The target is a DUF6894 domain-containing protein from Bradyrhizobium: MPLYHFDIHHDGGVVIDDDGIDVVDVGAAETLALETLGQAILDDARNRRTGLTKIEVRDDEGRVVASACATVSLERLLLSED

The starting binder is an antibody Fv: VH: QVQLQESGPGLVKPSETLSLTCTVSGFFVLLMHRHWVRQAPGKGLEWLGVIDPSGTTEYNTPFTSRLTISVDTSKNQFSLKLSSVTAADTAVYYCARLLKHSASHWGQGTLVTVSS VL: EIVLTQSPDFQSVTPKEKVTITCRASQSEDSSLHWYQQKPDQSPKLLIKHASELESGIPSRFSGSGSGTDFTLTINSLEAEDAATYYCQQSEGYPVTFGQGTKLEIK

A model of the two together, with the target as the first chain:
Amino acid sequence: MPLYHFDIHHDGGVVIDDDGIDVVDVGAAETLALETLGQAILDDARNRRTGLTKIEVRDDEGRVVASACATVSLERLLLSED
Amino acid sequence: QVQLQESGPGLVKPSETLSLTCTVSGFFVLLMHRHWVRQAPGKGLEWLGVIDPSGTTEYNTPFTSRLTISVDTSKNQFSLKLSSVTAADTAVYYCARLLKHSASHWGQGTLVTVSS
Amino acid sequence: EIVLTQSPDFQSVTPKEKVTITCRASQSEDSSLHWYQQKPDQSPKLLIKHASELESGIPSRFSGSGSGTDFTLTINSLEAEDAATYYCQQSEGYPVTFGQGTKLEIK
Repeated sequence: MPLYHFDIHHDGGVVIDDDGIDVVDVGAAETLALETLGQAILDDARNRRTGLTKIEVRDDEGRVVASACATVSLERLLLSED
Repeated sequence: QVQLQESGPGLVKPSETLSLTCTVSGFFVLLMHRHWVRQAPGKGLEWLGVIDPSGTTEYNTPFTSRLTISVDTSKNQFSLKLSSVTAADTAVYYCARLLKHSASHWGQGTLVTVSS
Repeated sequence: EIVLTQSPDFQSVTPKEKVTITCRASQSEDSSLHWYQQKPDQSPKLLIKHASELESGIPSRFSGSGSGTDFTLTINSLEAEDAATYYCQQSEGYPVTFGQGTKLEIK
């Protein structure tokens, strides 16, 4: 099975996936990237982390073949200043 | 940095179920091969099993009828249940991300004693 | 199942000496053989991955070699802090197996 790596990008840095995961094809890798994004966004919410989160899928040759991203924002609705 | 930390009761009665949780930080449990390994006092390392990113489990033969490894992606955790324990199951239990390709990370280990 | 047999089981060694630990696999392997160091009351620590690749942060006095069924961990100039138990591990297939361990003590 093909090997893919899933790097996790935040505004404050990146977590490199050195180990990788064997999946049946690139479609399966894309599905895993979307599922991982969901987990990442939940983690962002729990830590009140806002901004862009991105999961980049790299193949075994190091090429980025897919990217899944989302932005978390929180708006506090307080009274406007004068 | 990837960190793994075991938690759970340190004392389990014979015939009951040993239950441990591994909490992962610095990486996502969904992207890991999630292993459990144990070490009886004064003995070597014994691989118990794995649940891979696809959800497929592999258990070491002596444990196939007693062992369950599961994942909770919402908590970034994975768990071990070992049923019908005896004194022979007394060991330090490690959760681990073991090498298949390039990385290895181990929890600190937690001693579980099976005793009346 | 791939059985890993280490040699020796135990060795008392003098600082600065060269130490060699072997691991024999019951079946031929690619480079899916790894070496760990474990000190008392600590989790195993990866030293060598894929038979010969030194893990980041590990002193260069450690090296690994071998292929097929015979693998070697070498400590070229033993330091007192290297007193530990050493394990080989294979991940060619399931079940994952470990060698029985080699305990090094300082004379």

Numbering is sequential along each chain. Binder residues are labelled VH or VL, and unlabelled residues belong to the target. All structures and binding outcomes here are computed by a predictive model, not measured.

The site has a hydrophobic patch where strand residues F6 and I8 and loop residue I21 meet the helical L32, T36 and A40. Polar Q39, D43 and R46 lie along the helix, while D19 and D22 form an acidic loop. Initially, CDR-H1 covers the patch, CDR-H3 meets the loop, and the VH framework hydrogen-bonds to Q39 and R46.

The first variant combines VH F28Y and S54T. VH F28 rests against I8, Q39, A40 and D43, while VH S54 has no lasting contact. The variant's predicted affinity is higher than that of the start, making it the running best. The tyrosine keeps the same neighbours and adds T36. Since the threonine stays free, the extended aromatic side chain is the likelier contributor, though neither swap is tested separately.

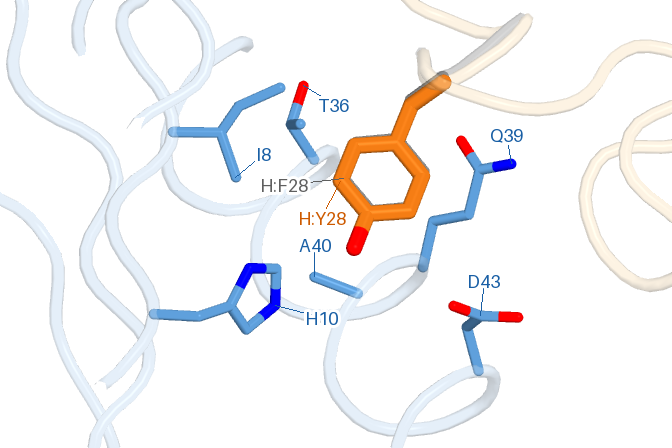
VH F28Y with I8, H10, T36, Q39, A40 and D43; close-ups show old side chains in gray, new ones in orange and target residues in blue. Here and below, any dashes link polar atoms that lie close in one sampled model; only those that persist from model to model count as bonds in the text.

Next come VH H101N and A103Y. The histidine touches L3 and D19 and makes a backbone hydrogen bond to D19, which the alanine grazes. As modelled, this variant may well bind less tightly than the running best. Neither new residue holds the target, and CDR-H1 loses contacts at Q39 and D43, suggesting that the disturbance spreads beyond CDR-H3.

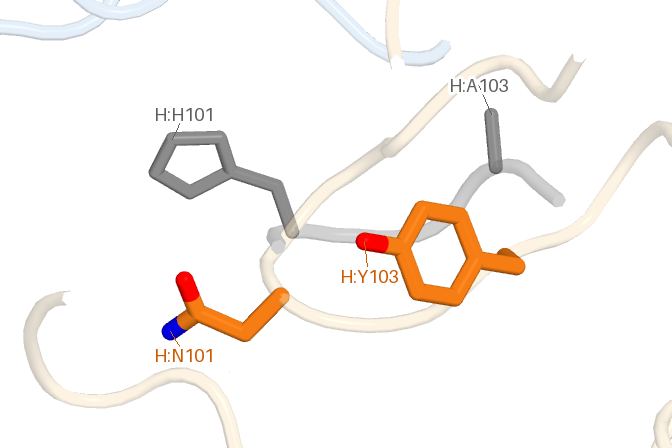
VH H101N and A103Y, with the old binder overlaid on the new pose.

VH G26D and L31T change a glycine without steady contacts and a leucine nestled among F6, I8, I21, L32 and T36. So edited, the binder is expected to bind far less strongly. The aspartate finds no partner, and the threonine retains only I21. It is probably too short and polar to fill the patch.

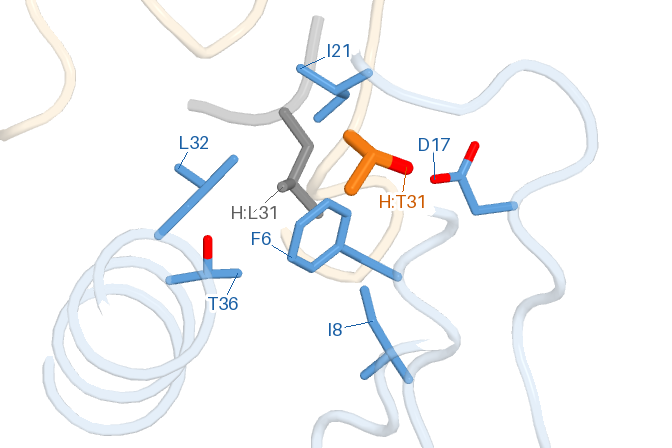
VH L31T with F6, I8, D17, I21, L32 and T36.

VH G26A and R97S alter the same glycine and an arginine that brushes D19. This variant probably binds far less strongly, according to the prediction. The alanine skims D43 and the serine is unengaged. VH Y28 loses Q39, A40 and D43, while VH F27 picks up H10, Q39 and A40. Removing the flexible glycine may reshape CDR-H1.

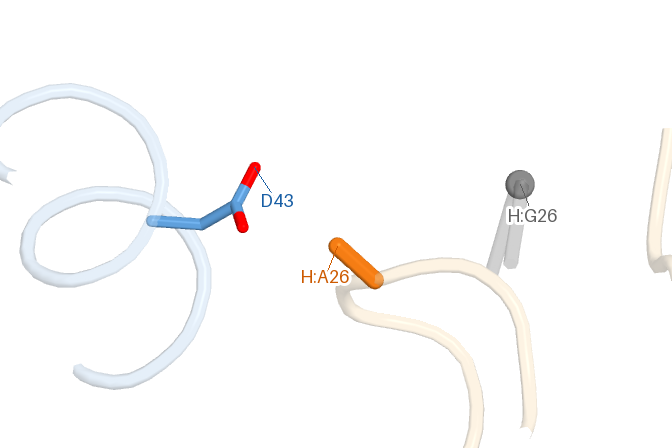
VH G26A near D43, with the old binder overlaid on the new pose.

Now consider VH F27K, Y28W and S102R. The phenylalanine touches I8 and V15, the tyrosine spans I8 and the helix, and the serine's backbone bonds to D19. The prediction flags a possible large loss of affinity. The arginine reaches D18 and D19, but the lysine holds nothing and the tryptophan lacks T36 and D43. Poorer aromatic packing is a plausible cause.

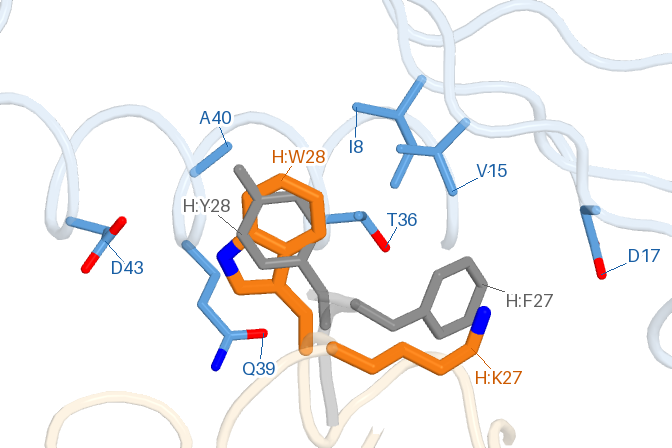
VH Y28W and F27K with I8, V15, D17, T36, Q39, A40 and D43.

Another variant joins VH L30S, H101A and S102K. The leucine lies against L32, E35 and T36, with a backbone bond to Q39, and the other two engage D19. In the model, it behaves as a binder roughly equivalent to the running best, which stays. VH S30 forms side-chain hydrogen bonds to T36 and Q39, while both CDR-H3 positions let go. Gains and losses may cancel.

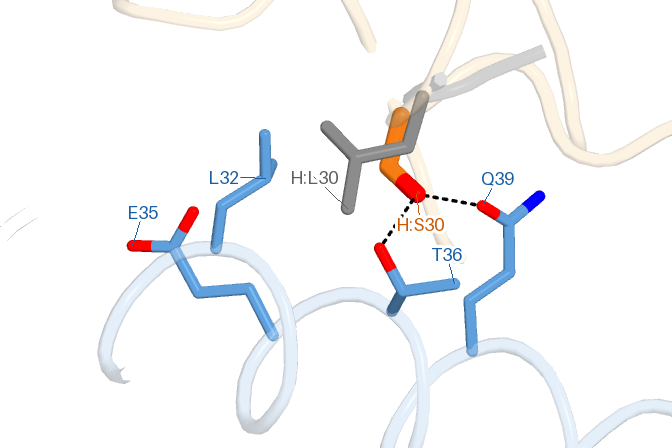
VH L30S with L32, E35, T36 and Q39.

VH L30S returns with VH L99G, replacing the helix-facing leucine and another that has no stable contact. Compared with the running best, computed affinity seems higher, and both swaps carry forward. The serine bonds to Q39 through side chain and backbone, and the glycine grazes D19. VH H33 also gains I21, and the backbone of VH K100 bonds to D19. Glycine may let CDR-H3 settle closer, though the credit cannot be divided.

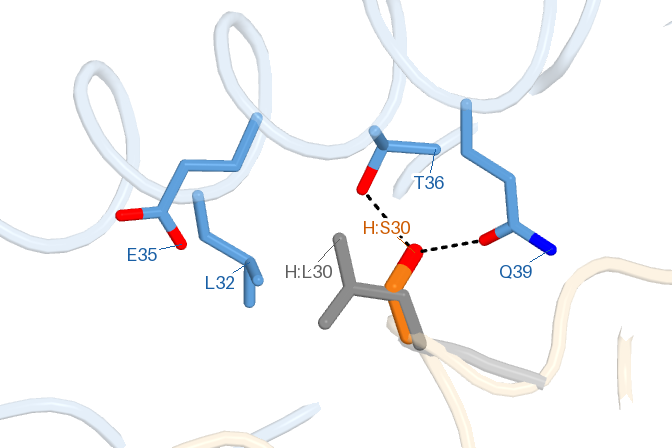
VH L30S in this variant, beside L32, E35, T36 and Q39.

VH R97E, K100R and H101R follow. The old arginine forms a salt bridge with D17, the lysine's backbone bonds to D19, and the histidine meets L3 and D19. As predicted, this variant may well bind about as tightly as the running best, and it is not kept. The D17 bridge disappears, but VH R100 pairs with D22 and VH R101 leans on D19, perhaps an even trade.

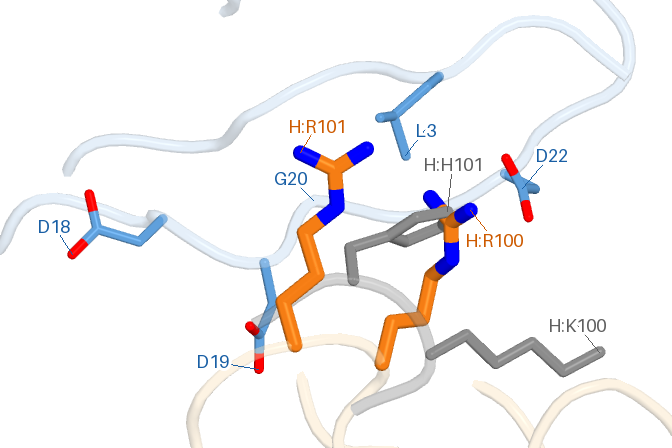
VH H101R and K100R with L3, D18, D19, G20 and D22.

Next are VH H33Y, VH A103S and VL D30G. The histidine touches I21, the alanine engages D19, and the aspartate has no steady partner. With these swaps, the binder is predicted to bind more strongly and becomes the running best. The tyrosine keeps I21 and hydrogen-bonds to the D22 backbone, while VH K100 gains a salt bridge to D22. The serine retains a backbone bond to D19, and the glycine stays free. A firmer hold on D22 may explain the gain.

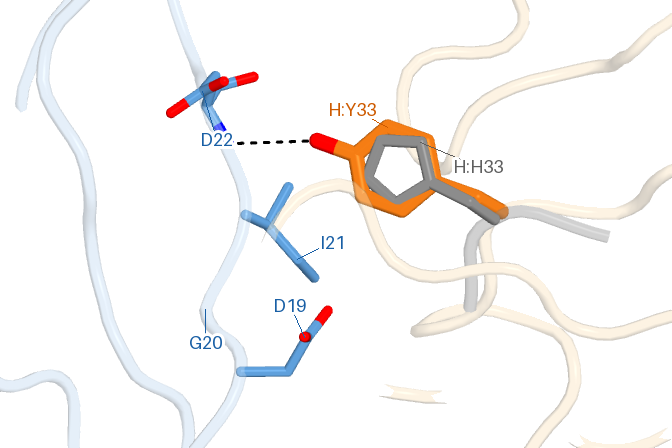
VH H33Y with D19, G20, I21 and D22.

VH T54F, VH H101K and VL S32N replace a threonine skimming V23, the histidine on L3 and D19, and an unengaged serine. The modelled variant probably binds about as strongly, so the running best stands. The phenylalanine covers V23, A28 and L32, the lysine keeps D19 but not L3, and the asparagine stays free. The contacts do not explain why the added packing brings no net benefit.

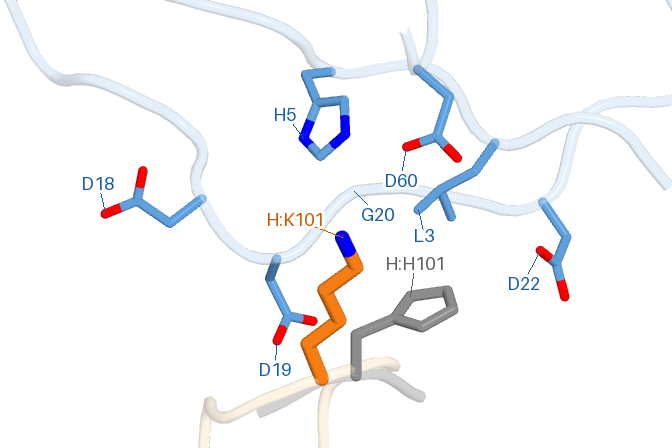
VH H101K with L3, H5, D18, D19, G20, D22 and D60.

VH L31E and S103N change the leucine in the hydrophobic patch and the serine bonded to D19. The computed flag is a possible steep drop in affinity. The glutamate keeps only T36, and the asparagine loses D19. Burying a carboxylate among nonpolar side chains is likely to be costly.

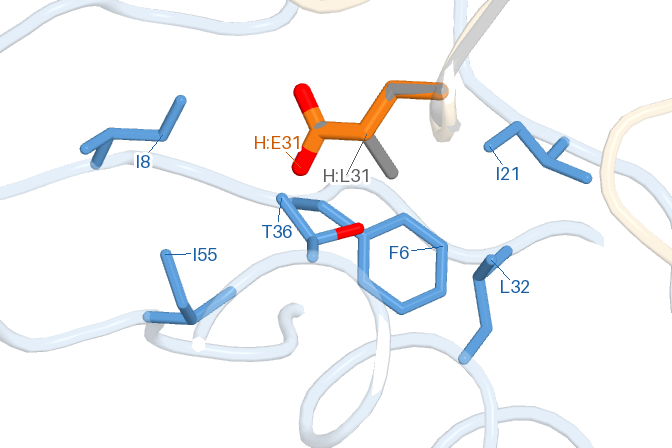
VH L31E with F6, I8, I21, L32, T36 and I55.

VH Y33L and H101N replace the tyrosine on I21 and D22 and the histidine on L3 and D19. This variant behaves as a weaker binder in the prediction. The leucine loses both partners, the asparagine keeps only the backbone bond to D19, and VH S103 releases D19. The smaller side chains seem to lack the necessary reach.

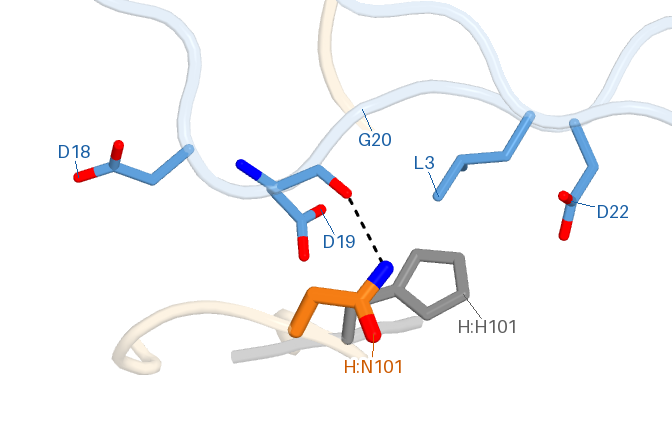
VH H101N with L3, D18, D19, G20 and D22.

In VH Y28T and S103R, the old tyrosine contacts I8, T36, Q39 and A40, and the serine bonds to D19. Predicted affinity appears far lower than that of the running best. The arginine forms a salt bridge with D18, but the threonine only brushes its neighbours, and the hydrogen bonding around Q39 partly unravels. The ring may position that network as well as cover the surface.

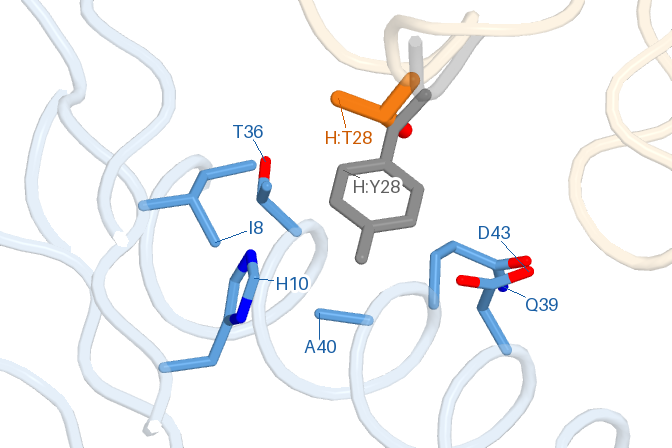
VH Y28T with I8, H10, T36, Q39, A40 and D43.

VH F27L and P53S alter a phenylalanine now grazing I8 and a proline set against I21 and L32. Taken together, they may well make modelled binding far less tight. The leucine has no steady contact and the serine keeps only L32, while VH L31 also loses I21. The rigid proline, the aromatic ring or both may support the loops around the patch.

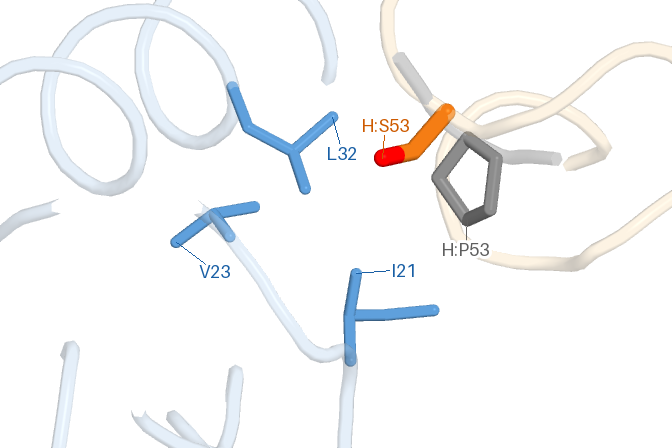
VH P53S with I21, V23 and L32.

VH L31I and Y33F exchange the leucine in the patch for its isomer and remove the hydroxyl from the tyrosine at I21 and D22. If so edited, the binder is expected to bind far less strongly. The isoleucine loses I8, and the phenylalanine leaves both partners, merely skimming D19 and G20. Branching and hydrogen bonding may both matter, even in conservative swaps.

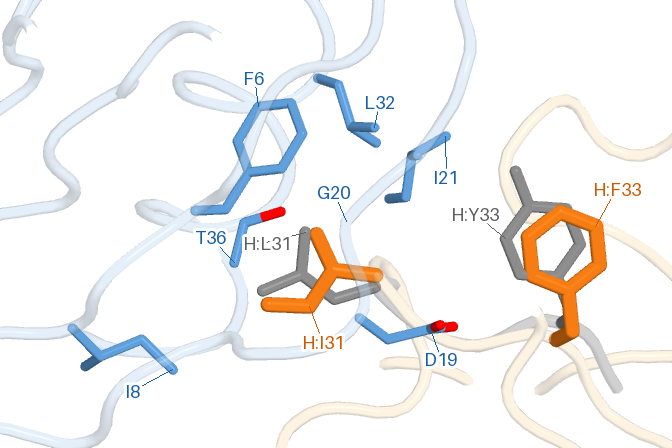
VH L31I and Y33F with F6, I8, D19, G20, I21, L32 and T36.

VH L31F and T54I enlarge the same leucine and the threonine bordering V23. By the prediction, this variant probably binds less strongly. The phenylalanine retains all the leucine's partners and adds I55, the isoleucine still just grazes V23, and VH S103 loses D19. The ring may be too bulky to seat well, though the contacts do not establish this.

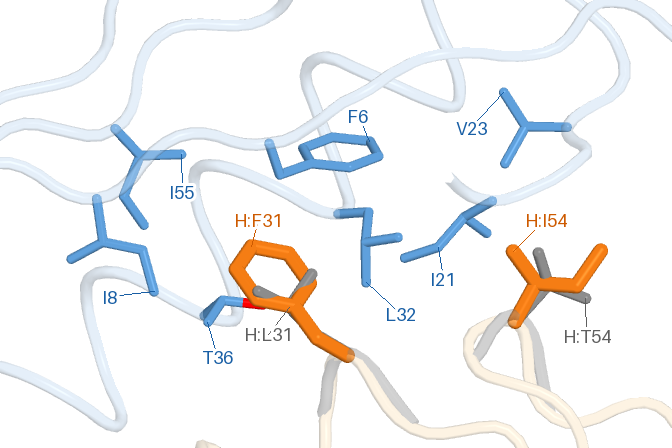
VH L31F and T54I with F6, I8, I21, V23, L32, T36 and I55.

The best design overall carries VH F28Y, L30S, H33Y, S54T, L99G and A103S with VL D30G, and is predicted to bind far better than the start: VH: QVQLQESGPGLVKPSETLSLTCTVSGFYVSLMYRHWVRQAPGKGLEWLGVIDPTGTTEYNTPFTSRLTISVDTSKNQFSLKLSSVTAADTAVYYCARLGKHSSSHWGQGTLVTVSS VL: EIVLTQSPDFQSVTPKEKVTITCRASQSEGSSLHWYQQKPDQSPKLLIKHASELESGIPSRFSGSGSGTDFTLTINSLEAEDAATYYCQQSEGYPVTFGQGTKLEIK

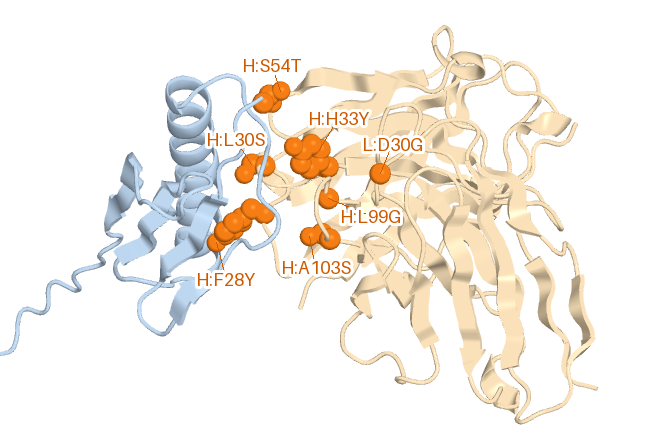
The final complex, with the target in pale blue, the binder in pale orange and side chains that differ from the start as orange spheres.

For this target, the predictions favor a closely fitted hydrophobic core with a polar rim. Leucine suits VH 31, tyrosine at VH 28 spans strand and helix, and proline at VH 53 covers I21 and L32. Tyrosine at VH 33 links I21 to the D22 backbone, while serine at VH 30 joins the framework in bonding to Q39. In CDR-H3, they favor glycine at VH 99, a positive charge at VH 100 for D22, and backbone bonds from VH 101–103 to D19.

Because swaps come in groups, the cautions are inferences. The predictions argue against polar, charged, beta-branched or bulkier residues at VH 31, a small side chain or tryptophan at VH 28, and asparagine at VH 101. They also favor keeping VH G26, VH F27 and the hydroxyl of VH Y33, and suggest that a new salt bridge at the rim does not make up for a disturbed core.